# A nanobody against the helical surface of YhcF

The starting design was a 124-residue nanobody set against helices of YhcF, a bacterial DNA-binding transcriptional regulator of the GntR family.

Target sequence: MEYHFTNDKPIYLQLIDYFKAQIISGELPEGSRLDSVRDLAVKAQVNPNTMQKALSELERMGLVRTERTSGRFITDDKEMITNMKKEVAESEIAAFLERMKALGFDKEEVIKIIEEE

Starting nanobody: EVQLVESGGGLVQPGGSLRLSCAASGFEISLWAMSWVRQAPGKGLEWIGHILNPGTTKYNPSLESLVTISRDNSKNTLYLQMNSLRAEDTATYYCARAQFGSRDYRNPLALDVWGQGTTVTVSS

The two are predicted to dock like this:
């Protein structure tokens, strides 16, 4: 995963989006151990405090858990991951349909185009 | 420390418009699914609509022509715009945060943080 940050929102929120994508894709498998905050910050080229903030939010959300002497782990809650995948997919479809509507295509026309591909 | 505070309620004439605000503290509103729910006097809770993490909105079909949900992430604030108000829209209006990972946003039992509500009265 290459990180490409923009200036339109805080870096820690962008990191959260990247971590969600990695969990969804399986690049970070369920139940797997995360690298240390320091190592993750180096890989992302961000301040360790920024990485810590992103990980703390992921813990509050339940996507990451901390085990006292073993480090941080990706959730093993399969239902949460499945639900997150569905939500992201639905959001991407909605955004796509909005862009198509701006071009003059309604949903039914878009479905026809997709079926022809 | 997680808190939701609604504001903007009050008395409005039939046919009027009103925008309600919901200020969030202790969490980033953009990371969570958020819902608006109302309760008319003597009635049960009625789901109005929700806004998801990426910004996608959905509405109760009976209300979707009358309401718009939006948020301002820089102010950590959720909004409900209501138009063409009727006496039957008199209610206490609540914003609420959905449990993360739940897709049951329309069910009040799936909403884990609630504001205390703001009252809208539609009357001449």
């Amino acid at each position: 995963m290459e990180y490409h940050f923009t200036n339109d929102k805080p870096i820690y929120l962008q990191l959260i989006d990247y971590f969600k994508a990695q969990i969804i894709s399986g690049e970070l498998p369920e139940g797997s151990r995360l690298d240390s905050v320091r190592d993750l910050a180096v890989k992302a080229q961000v301040n360790p405090n920024t990485m810590q903030k992103a990980l703390s939010e992921l813990e509050r959300m339940g996507l990451v858990r901390t085990e006292r002497t073993s480090g941080r782990f990706i959730t093993d809650d399969k239902e949460m991951i499945t639900n997150m995948k569905k939500e992201v997919a639905e959001s991407e479809i909605a955004a796509f349909l909005e862009r198509m509507k701006a071009l003059g295509f309604d949903k039914e026309e878009v479905i026809k185009i997709i079926e022809e591909e | 420390e997680v808190q939701l505070v609604e504001s903007g309620g009050g008395l409005v004439q039939p046919g009027g418009s009103l925008r309600l605000s919901c200020a969030a503290s202790g969490f980033e509103i953009s990371l969570w699914a958020m819902s608006w729910v109302r309760q008319a006097p003597g009635k049960g809770l009625e789901w109005i609509g929700h806004i998801l993490n990426p910004g996608t909105t959905k509405y109760n079909p009976s209300l979707e022509s009358l309401v718009t949900i939006s948020r301002d992430n820089s102010k950590n604030t959720l909004y409900l715009q209501m138009n063409s108000l009727r006496a039957e829209d008199t209610a206490t209006y609540y914003c609420a945060r959905a449990q993360f990972g739940s897709r049951d946003y329309r069910n009040p039992l799936a909403l884990d943080v609630w504001g205390q509500g703001t009252t809208v009265t539609v009357s001449s």

Every structure and binding outcome here was computed, and none was measured. Residues are numbered sequentially along each chain, without an antibody numbering scheme.

All three binding loops met the target. In CDR1, Glu28 hydrogen-bonded to target Tyr12, Leu31 lay against target Leu13, Ile16 and Glu57, and Trp32 touched target Met61. In CDR2, Asn53 hydrogen-bonded to target Lys20, and Pro54 rested on target Ser91.

In CDR3, Phe100 sat among target Lys20, Met61, Leu63, Met80 and Met84. The Gly101 backbone hydrogen-bonded to target Asn83, and Tyr105 to target Glu87. Arg103 lay along target Asn83 and Lys86 and formed a salt bridge with target Glu90.

Each candidate was compared with its parent, the best design up to that point.

## 1. Leu31→Tyr

Leu31→Tyr rendered the nanobody a less potent binder in the prediction. Leucine had fitted against the aliphatic side chains of target Leu13 and Ile16. The larger ring may have been hard to accommodate, but the candidate could not be placed reliably. The starting design remained the parent.

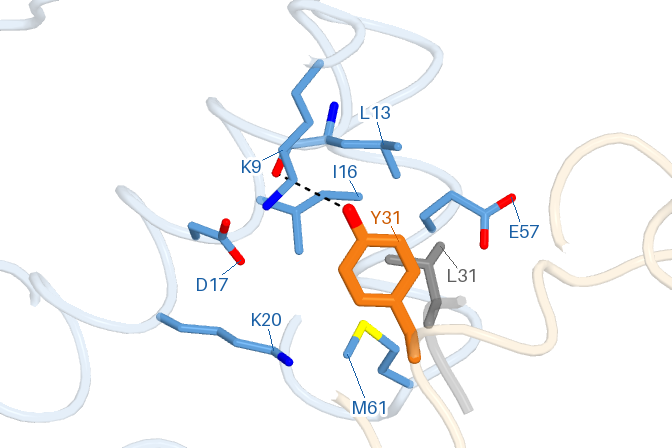
Leu31→Tyr, with the old side chain gray, the new one orange, and target residues including Leu13, Ile16 and Glu57 blue. Only one of the repeated predictions is pictured each time, with dashes for its possible hydrogen bonds; a bond that most other predictions lack is treated as absent in the text.

## 2. Leu31→Arg and Tyr105→Trp

With Leu31→Arg and Tyr105→Trp installed, the nanobody was predicted to be an inferior binder. One swap brought charge to a largely nonpolar contact, and the other removed the phenol that had bonded to target Glu87. No dependable pose emerged, and either swap could have been responsible.

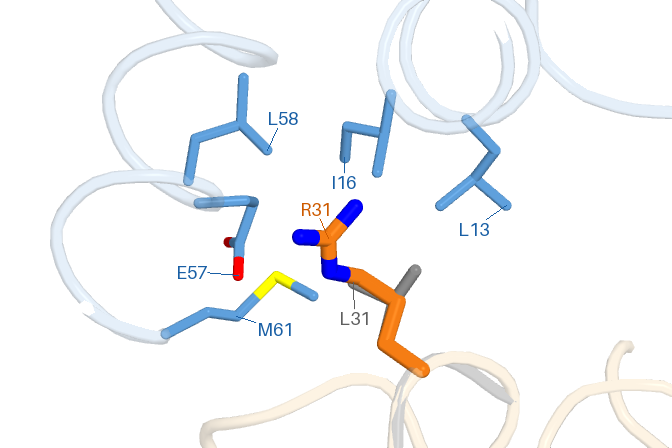
Leu31→Arg overlaid on the parent's pose, near target Leu13, Ile16 and Glu57.

## 3. Glu28→Met and Pro54→Gln

For predicted binding, the pair Glu28→Met and Pro54→Gln was harmful. It gave up the carboxylate that had bonded to target Tyr12 and the rigid ring beside target Ser91. The new binding geometry was uncertain, so contacts could not explain the decline.

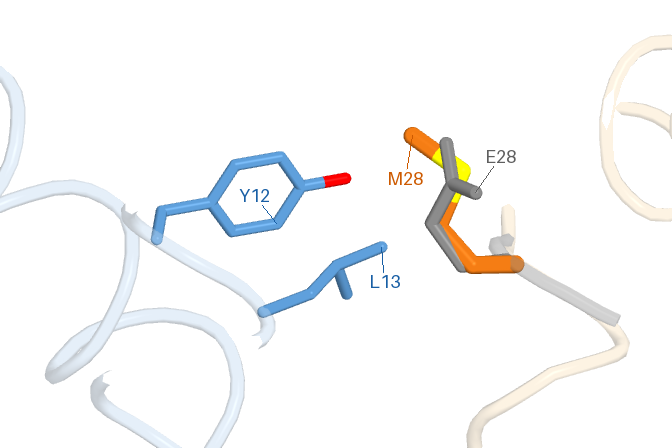
Glu28→Met overlaid on the parent's pose, beside target Tyr12 and Leu13.

## 4. Pro54→Thr and Arg103→Asp

Pro54→Thr in CDR2 and Arg103→Asp in CDR3 together disfavored modelled binding. Aspartate put a negative charge where arginine had paired with target Glu90, which plausibly caused repulsion. The candidate had no trustworthy pose, however, and the effect of threonine near target Ser91 was not isolated.

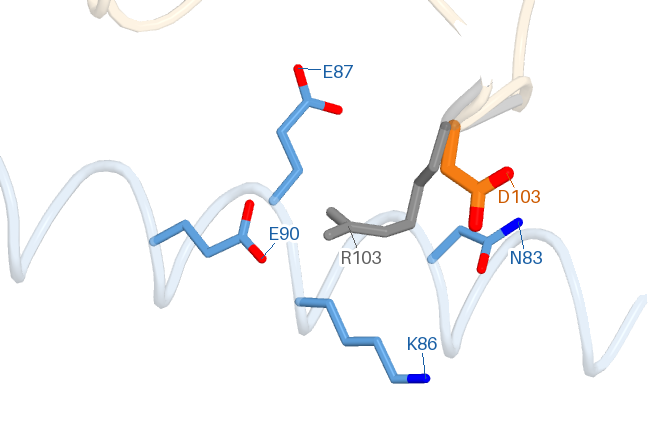
Arg103→Asp overlaid on the parent's pose, with target Asn83, Lys86, Glu87 and Glu90.

## 5. Asn53→Asp and Pro54→Tyr

Asn53→Asp and Pro54→Tyr made the nanobody a far more potent binder in the prediction. At position 53, the hydrogen bond to target Lys20 became a salt bridge, despite the like charge of target Glu87 nearby. Tyr54 leaned on target Val88, whereas proline had met target Ser91. Charge pairing and a broader nonpolar contact may both have contributed. This candidate became the parent.

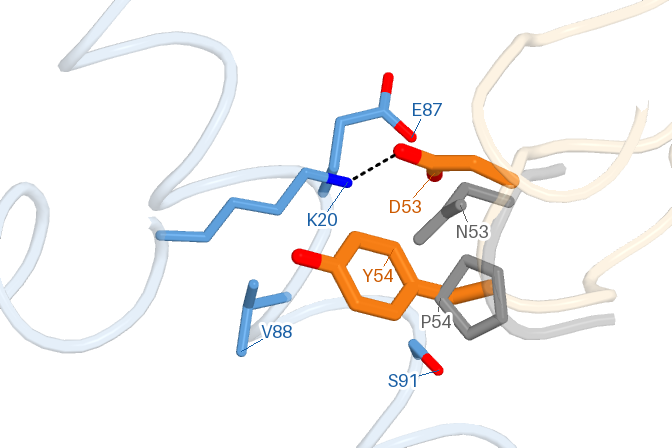
Asn53→Asp and Pro54→Tyr, with target Lys20, Glu87, Val88 and Ser91.

## 6. Glu28→Ile

With Glu28→Ile installed, the nanobody was computed to be about an equivalent binder. The hydrogen bond to target Tyr12 disappeared, and isoleucine only grazed target Tyr12, Leu13 and Glu57. That bond apparently added little, as is common when water competes for polar groups. The swap was not kept.

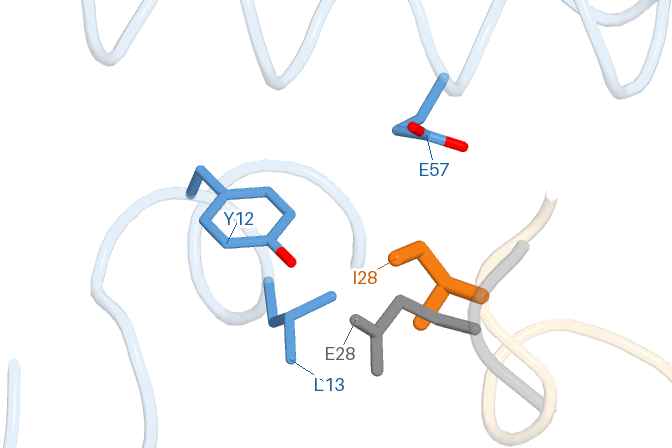
Glu28→Ile beside target Tyr12, Leu13 and Glu57.

## 7. Tyr54→Asp

For predicted binding, Tyr54→Asp was very harmful. It removed the ring lying on target Val88 and added an acid near both binder Asp53 and target Glu87. Lost packing and crowded negative charge were plausible causes, though no reliable pose was available to check them.

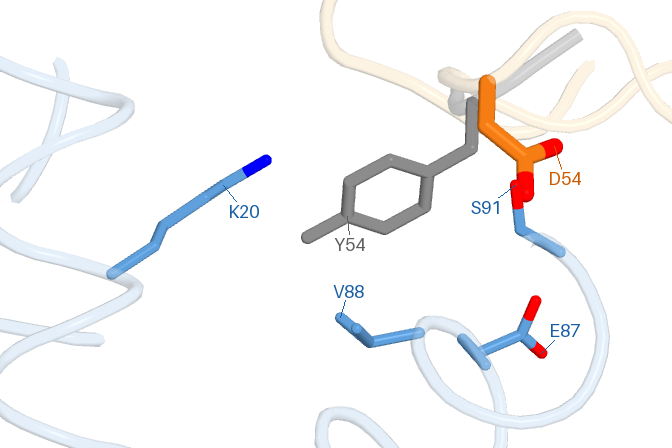
Tyr54→Asp overlaid on the parent's pose, with target Lys20, Glu87, Val88 and Ser91.

## 8. Gly101→Tyr and Tyr105→Arg

Gly101→Tyr and Tyr105→Arg within CDR3 strongly disfavored modelled binding. In the parent, the glycine backbone bonded to target Asn83, and Tyr105 both touched and bonded to target Glu87. A bulky residue at 101 may have hindered the loop's close approach, but the pose was unresolved and neither swap was tested alone.

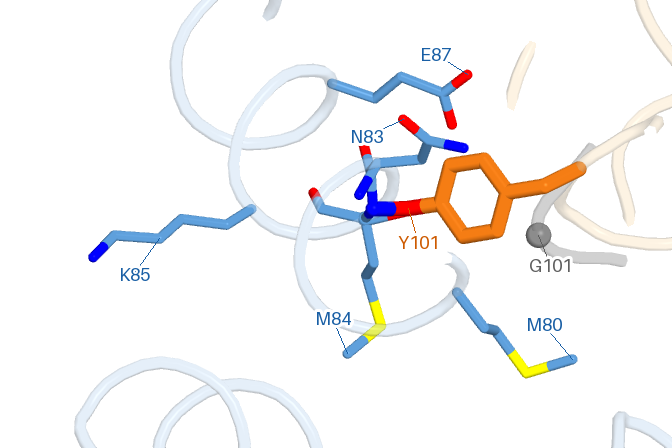
Gly101→Tyr near target Met80, Asn83, Met84 and Glu87.

## 9. Leu52→Ala

Leu52→Ala rendered the nanobody far more potent in predicted binding. Both side chains merely brushed target Glu87, and the gains appeared elsewhere. Binder Tyr54 reached target Lys20, binder Lys58 formed a salt bridge with target Glu90, and the backbone of binder Ser102 bonded to target Asn83. Trimming this CDR2 side chain probably let the surrounding loops settle more closely. This candidate became the parent.

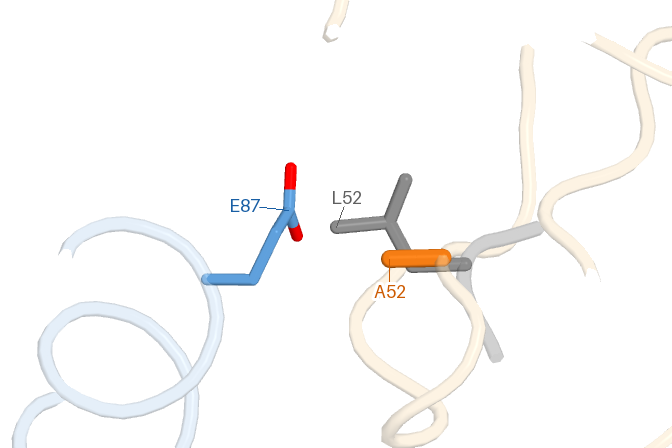
Leu52→Ala beside target Glu87.

## 10. Tyr105→Trp

Carrying Tyr105→Trp, the nanobody was expected to be an inferior binder. Tyrosine had rested on target Glu87 and hydrogen-bonded to it, while tryptophan hardly reached it. Binder Ser102 also lost its bond to target Asn83, and binder Arg103 its packing on target Glu87, suggesting that the indole disturbed CDR3.

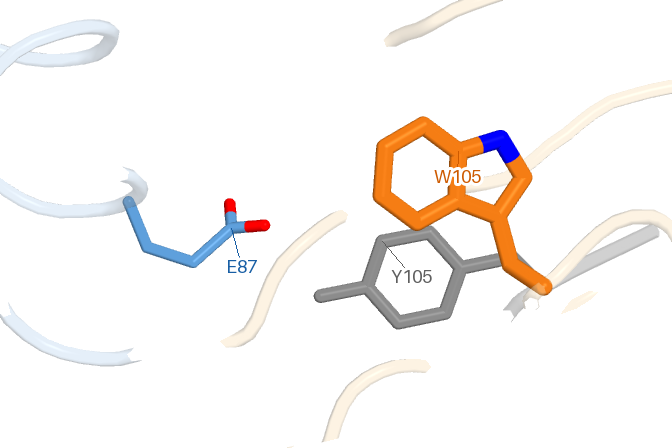
Tyr105→Trp beside target Glu87.

## 11. Tyr54→Met

For computed binding, Tyr54→Met was essentially inconsequential. Tyrosine had covered target Lys20, Glu87 and Val88, and methionine lay against target Glu87 and Ser91. A flexible nonpolar chain apparently could stand in for the ring. The parent kept tyrosine.

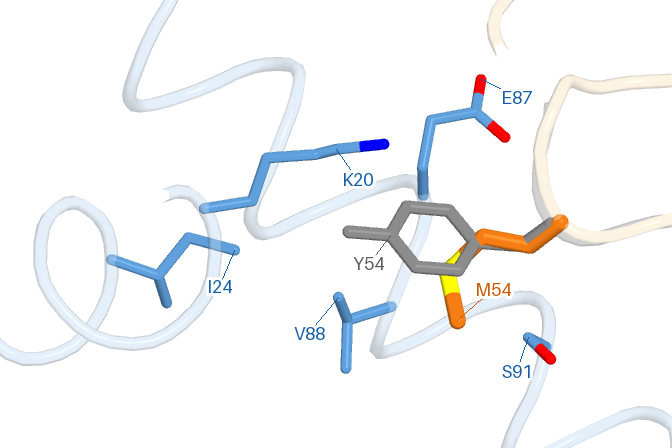
Tyr54→Met among target Lys20, Ile24, Glu87, Val88 and Ser91.

## 12. Leu31→Asn and Ser102→Thr

Leu31→Asn in CDR1 and Ser102→Thr in CDR3 disfavored predicted binding. Asn31 kept contact with target Met61 but left target Leu13 and Ile16, and Thr102 lacked the backbone bond to target Asn83. Target Lys20 now met binder Phe100 instead of binder Tyr54. Either the lost nonpolar packing or the lost bond could have mattered.

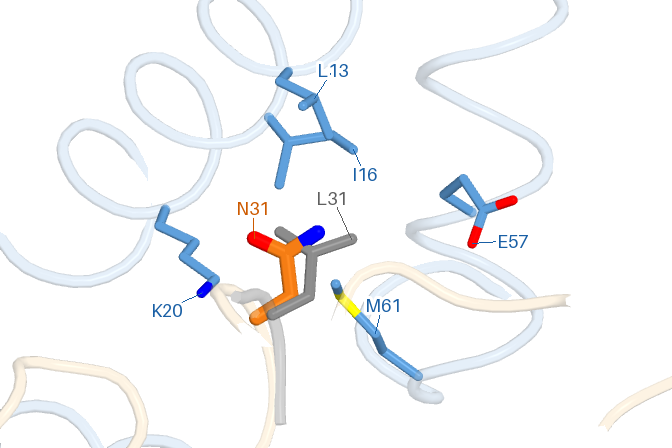
Leu31→Asn near target Leu13, Ile16 and Met61.

## 13. Asp53→Tyr

Asp53→Tyr left the nanobody a less potent binder in the prediction. Tyrosine lay against target Glu87 but gave up the salt bridge to target Lys20. Binder Tyr54 also left that lysine, and binder Ser102 lost its bond to target Asn83. The salt bridge seemed to be worth more than relief from the neighboring like charge.

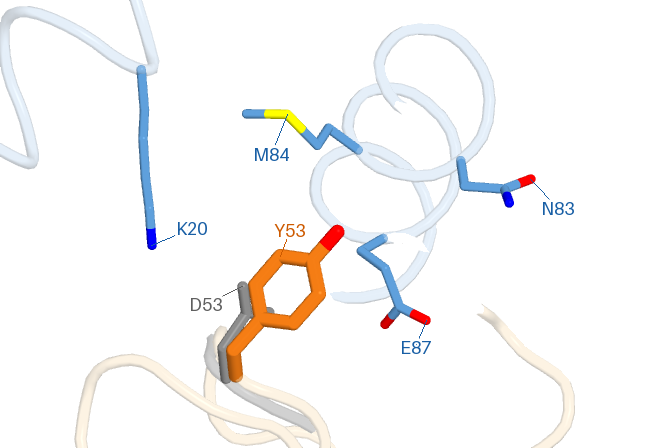
Asp53→Tyr with target Lys20, Asn83, Met84 and Glu87.

## 14. Glu28→Val and Arg103→Ser

With Glu28→Val and Arg103→Ser installed, the nanobody was predicted to be a far inferior binder. Valine only skimmed target Tyr12 and Leu13. Serine lost arginine's salt bridges to target Glu87 and Glu90 and its packing along that helix. The bond from binder Ser102 to target Asn83 also went, although binder Leu31 gained contact with target Glu57. Since position 28 had earlier tolerated isoleucine, the missing arginine was the likelier cause, though it was not isolated.

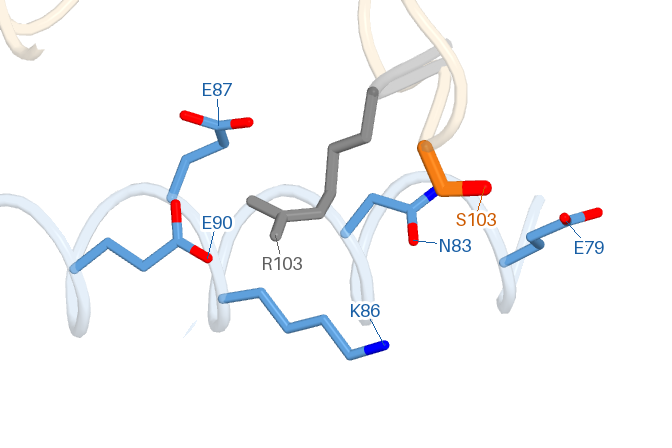
Arg103→Ser with target Glu79, Asn83, Lys86, Glu87 and Glu90.

## 15. Phe100→Val

For modelled binding, Phe100→Val was very harmful. Phenylalanine had spanned target Met61, Leu63, Met80 and Met84, whereas valine reached only Met61 and Leu63. Binder Glu28 also slipped off target Leu13, and binder Ser102 lost its bond to target Asn83. Valine was apparently too small for this hydrophobic patch, and the easing of the like-charge contact at binder Asp53 did not compensate.

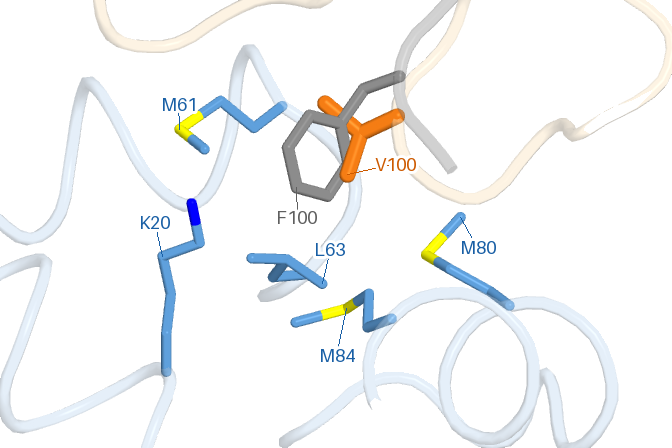
Phe100→Val among target Lys20, Met61, Leu63, Met80 and Met84.

## 16. Phe100→Tyr and Tyr105→Ser

Phe100→Tyr and Tyr105→Ser within CDR3 disfavored predicted binding. Tyr100 gained a hydrogen bond to target Lys20 but left target Met80, and Ser105 made no lasting contact. Binder Ser102 lost its bond to target Asn83, and binder Arg103 its packing on target Glu87. A hydroxyl at the hydrophobic patch, the missing ring at 105, or both may have been costly.

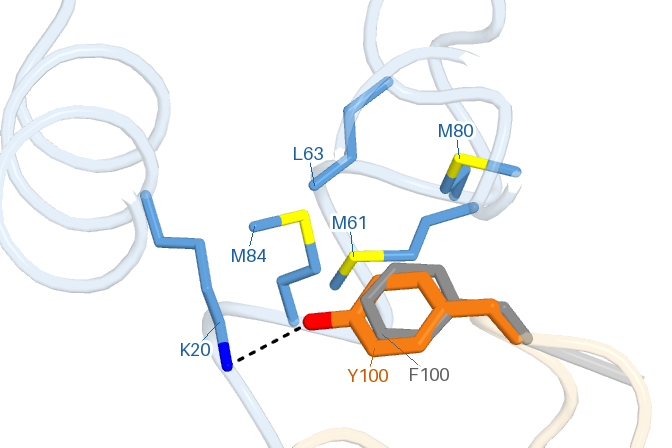
Phe100→Tyr among target Lys20, Met61, Leu63, Met80 and Met84.

## 17. Ala52→Thr

Ala52→Thr rendered the nanobody neither clearly more nor less potent in predicted binding. Like alanine, threonine scarcely touched target Glu87, although binder Tyr54 lost contact with target Lys20. The position seemed to have room for a modest side chain. The parent kept alanine.

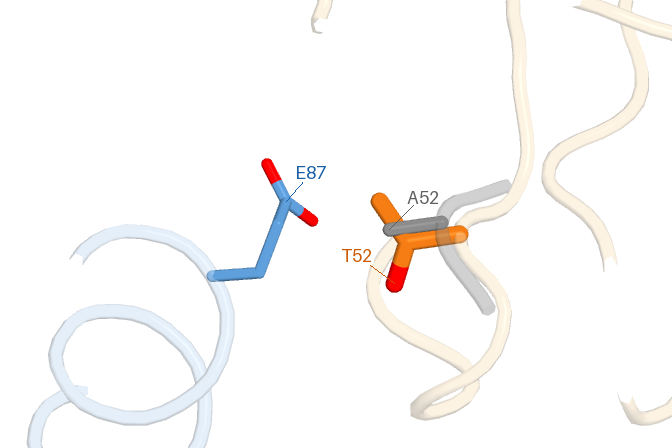
Ala52→Thr beside target Glu87.

## What the target wanted

The best design was candidate 9, which carried Leu52→Ala, Asn53→Asp and Pro54→Tyr. It had a confidently modelled interface and was predicted to bind far better than the starting design.

Final nanobody: EVQLVESGGGLVQPGGSLRLSCAASGFEISLWAMSWVRQAPGKGLEWIGHIADYGTTKYNPSLESLVTISRDNSKNTLYLQMNSLRAEDTATYYCARAQFGSRDYRNPLALDVWGQGTTVTVSS

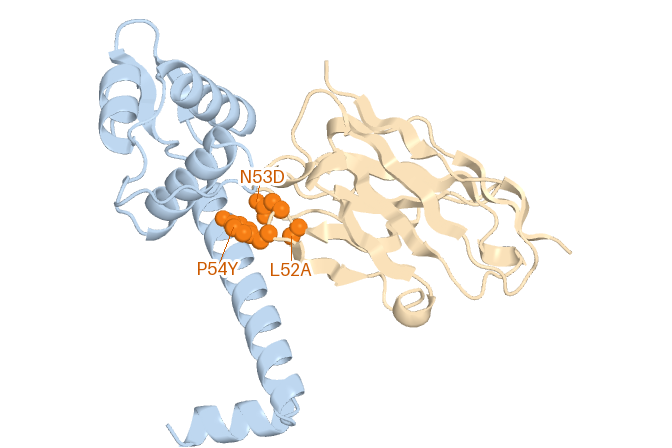
The whole final complex, with the target pale blue, the binder pale orange, and side chains that differ from the start as orange spheres.

The predictions favored hydrophobic contacts flanked by matched charges. The nonpolar core was binder Phe100 across target Met61, Leu63, Met80 and Met84, together with binder Leu31 on target Leu13, Ile16 and Met61. Around it, they favored an acid at binder position 53 for target Lys20, arginine at 103 for target Glu87 and Glu90, and tyrosine at 105 for target Glu87. Binder Gly101 and Ser102 held their backbones against target Asn83, although neither was varied alone.

Binder position 52 did best with a small residue, alanine or threonine, and position 54 with a sizeable packing residue, tyrosine or methionine. Position 28 tolerated isoleucine. The predictions argued against leucine at 52, aspartate at 54, tyrosine at 31 or 53, valine at 100 and tryptophan at 105. On the evidence of paired swaps only, they also argued against giving up the arginine at 103.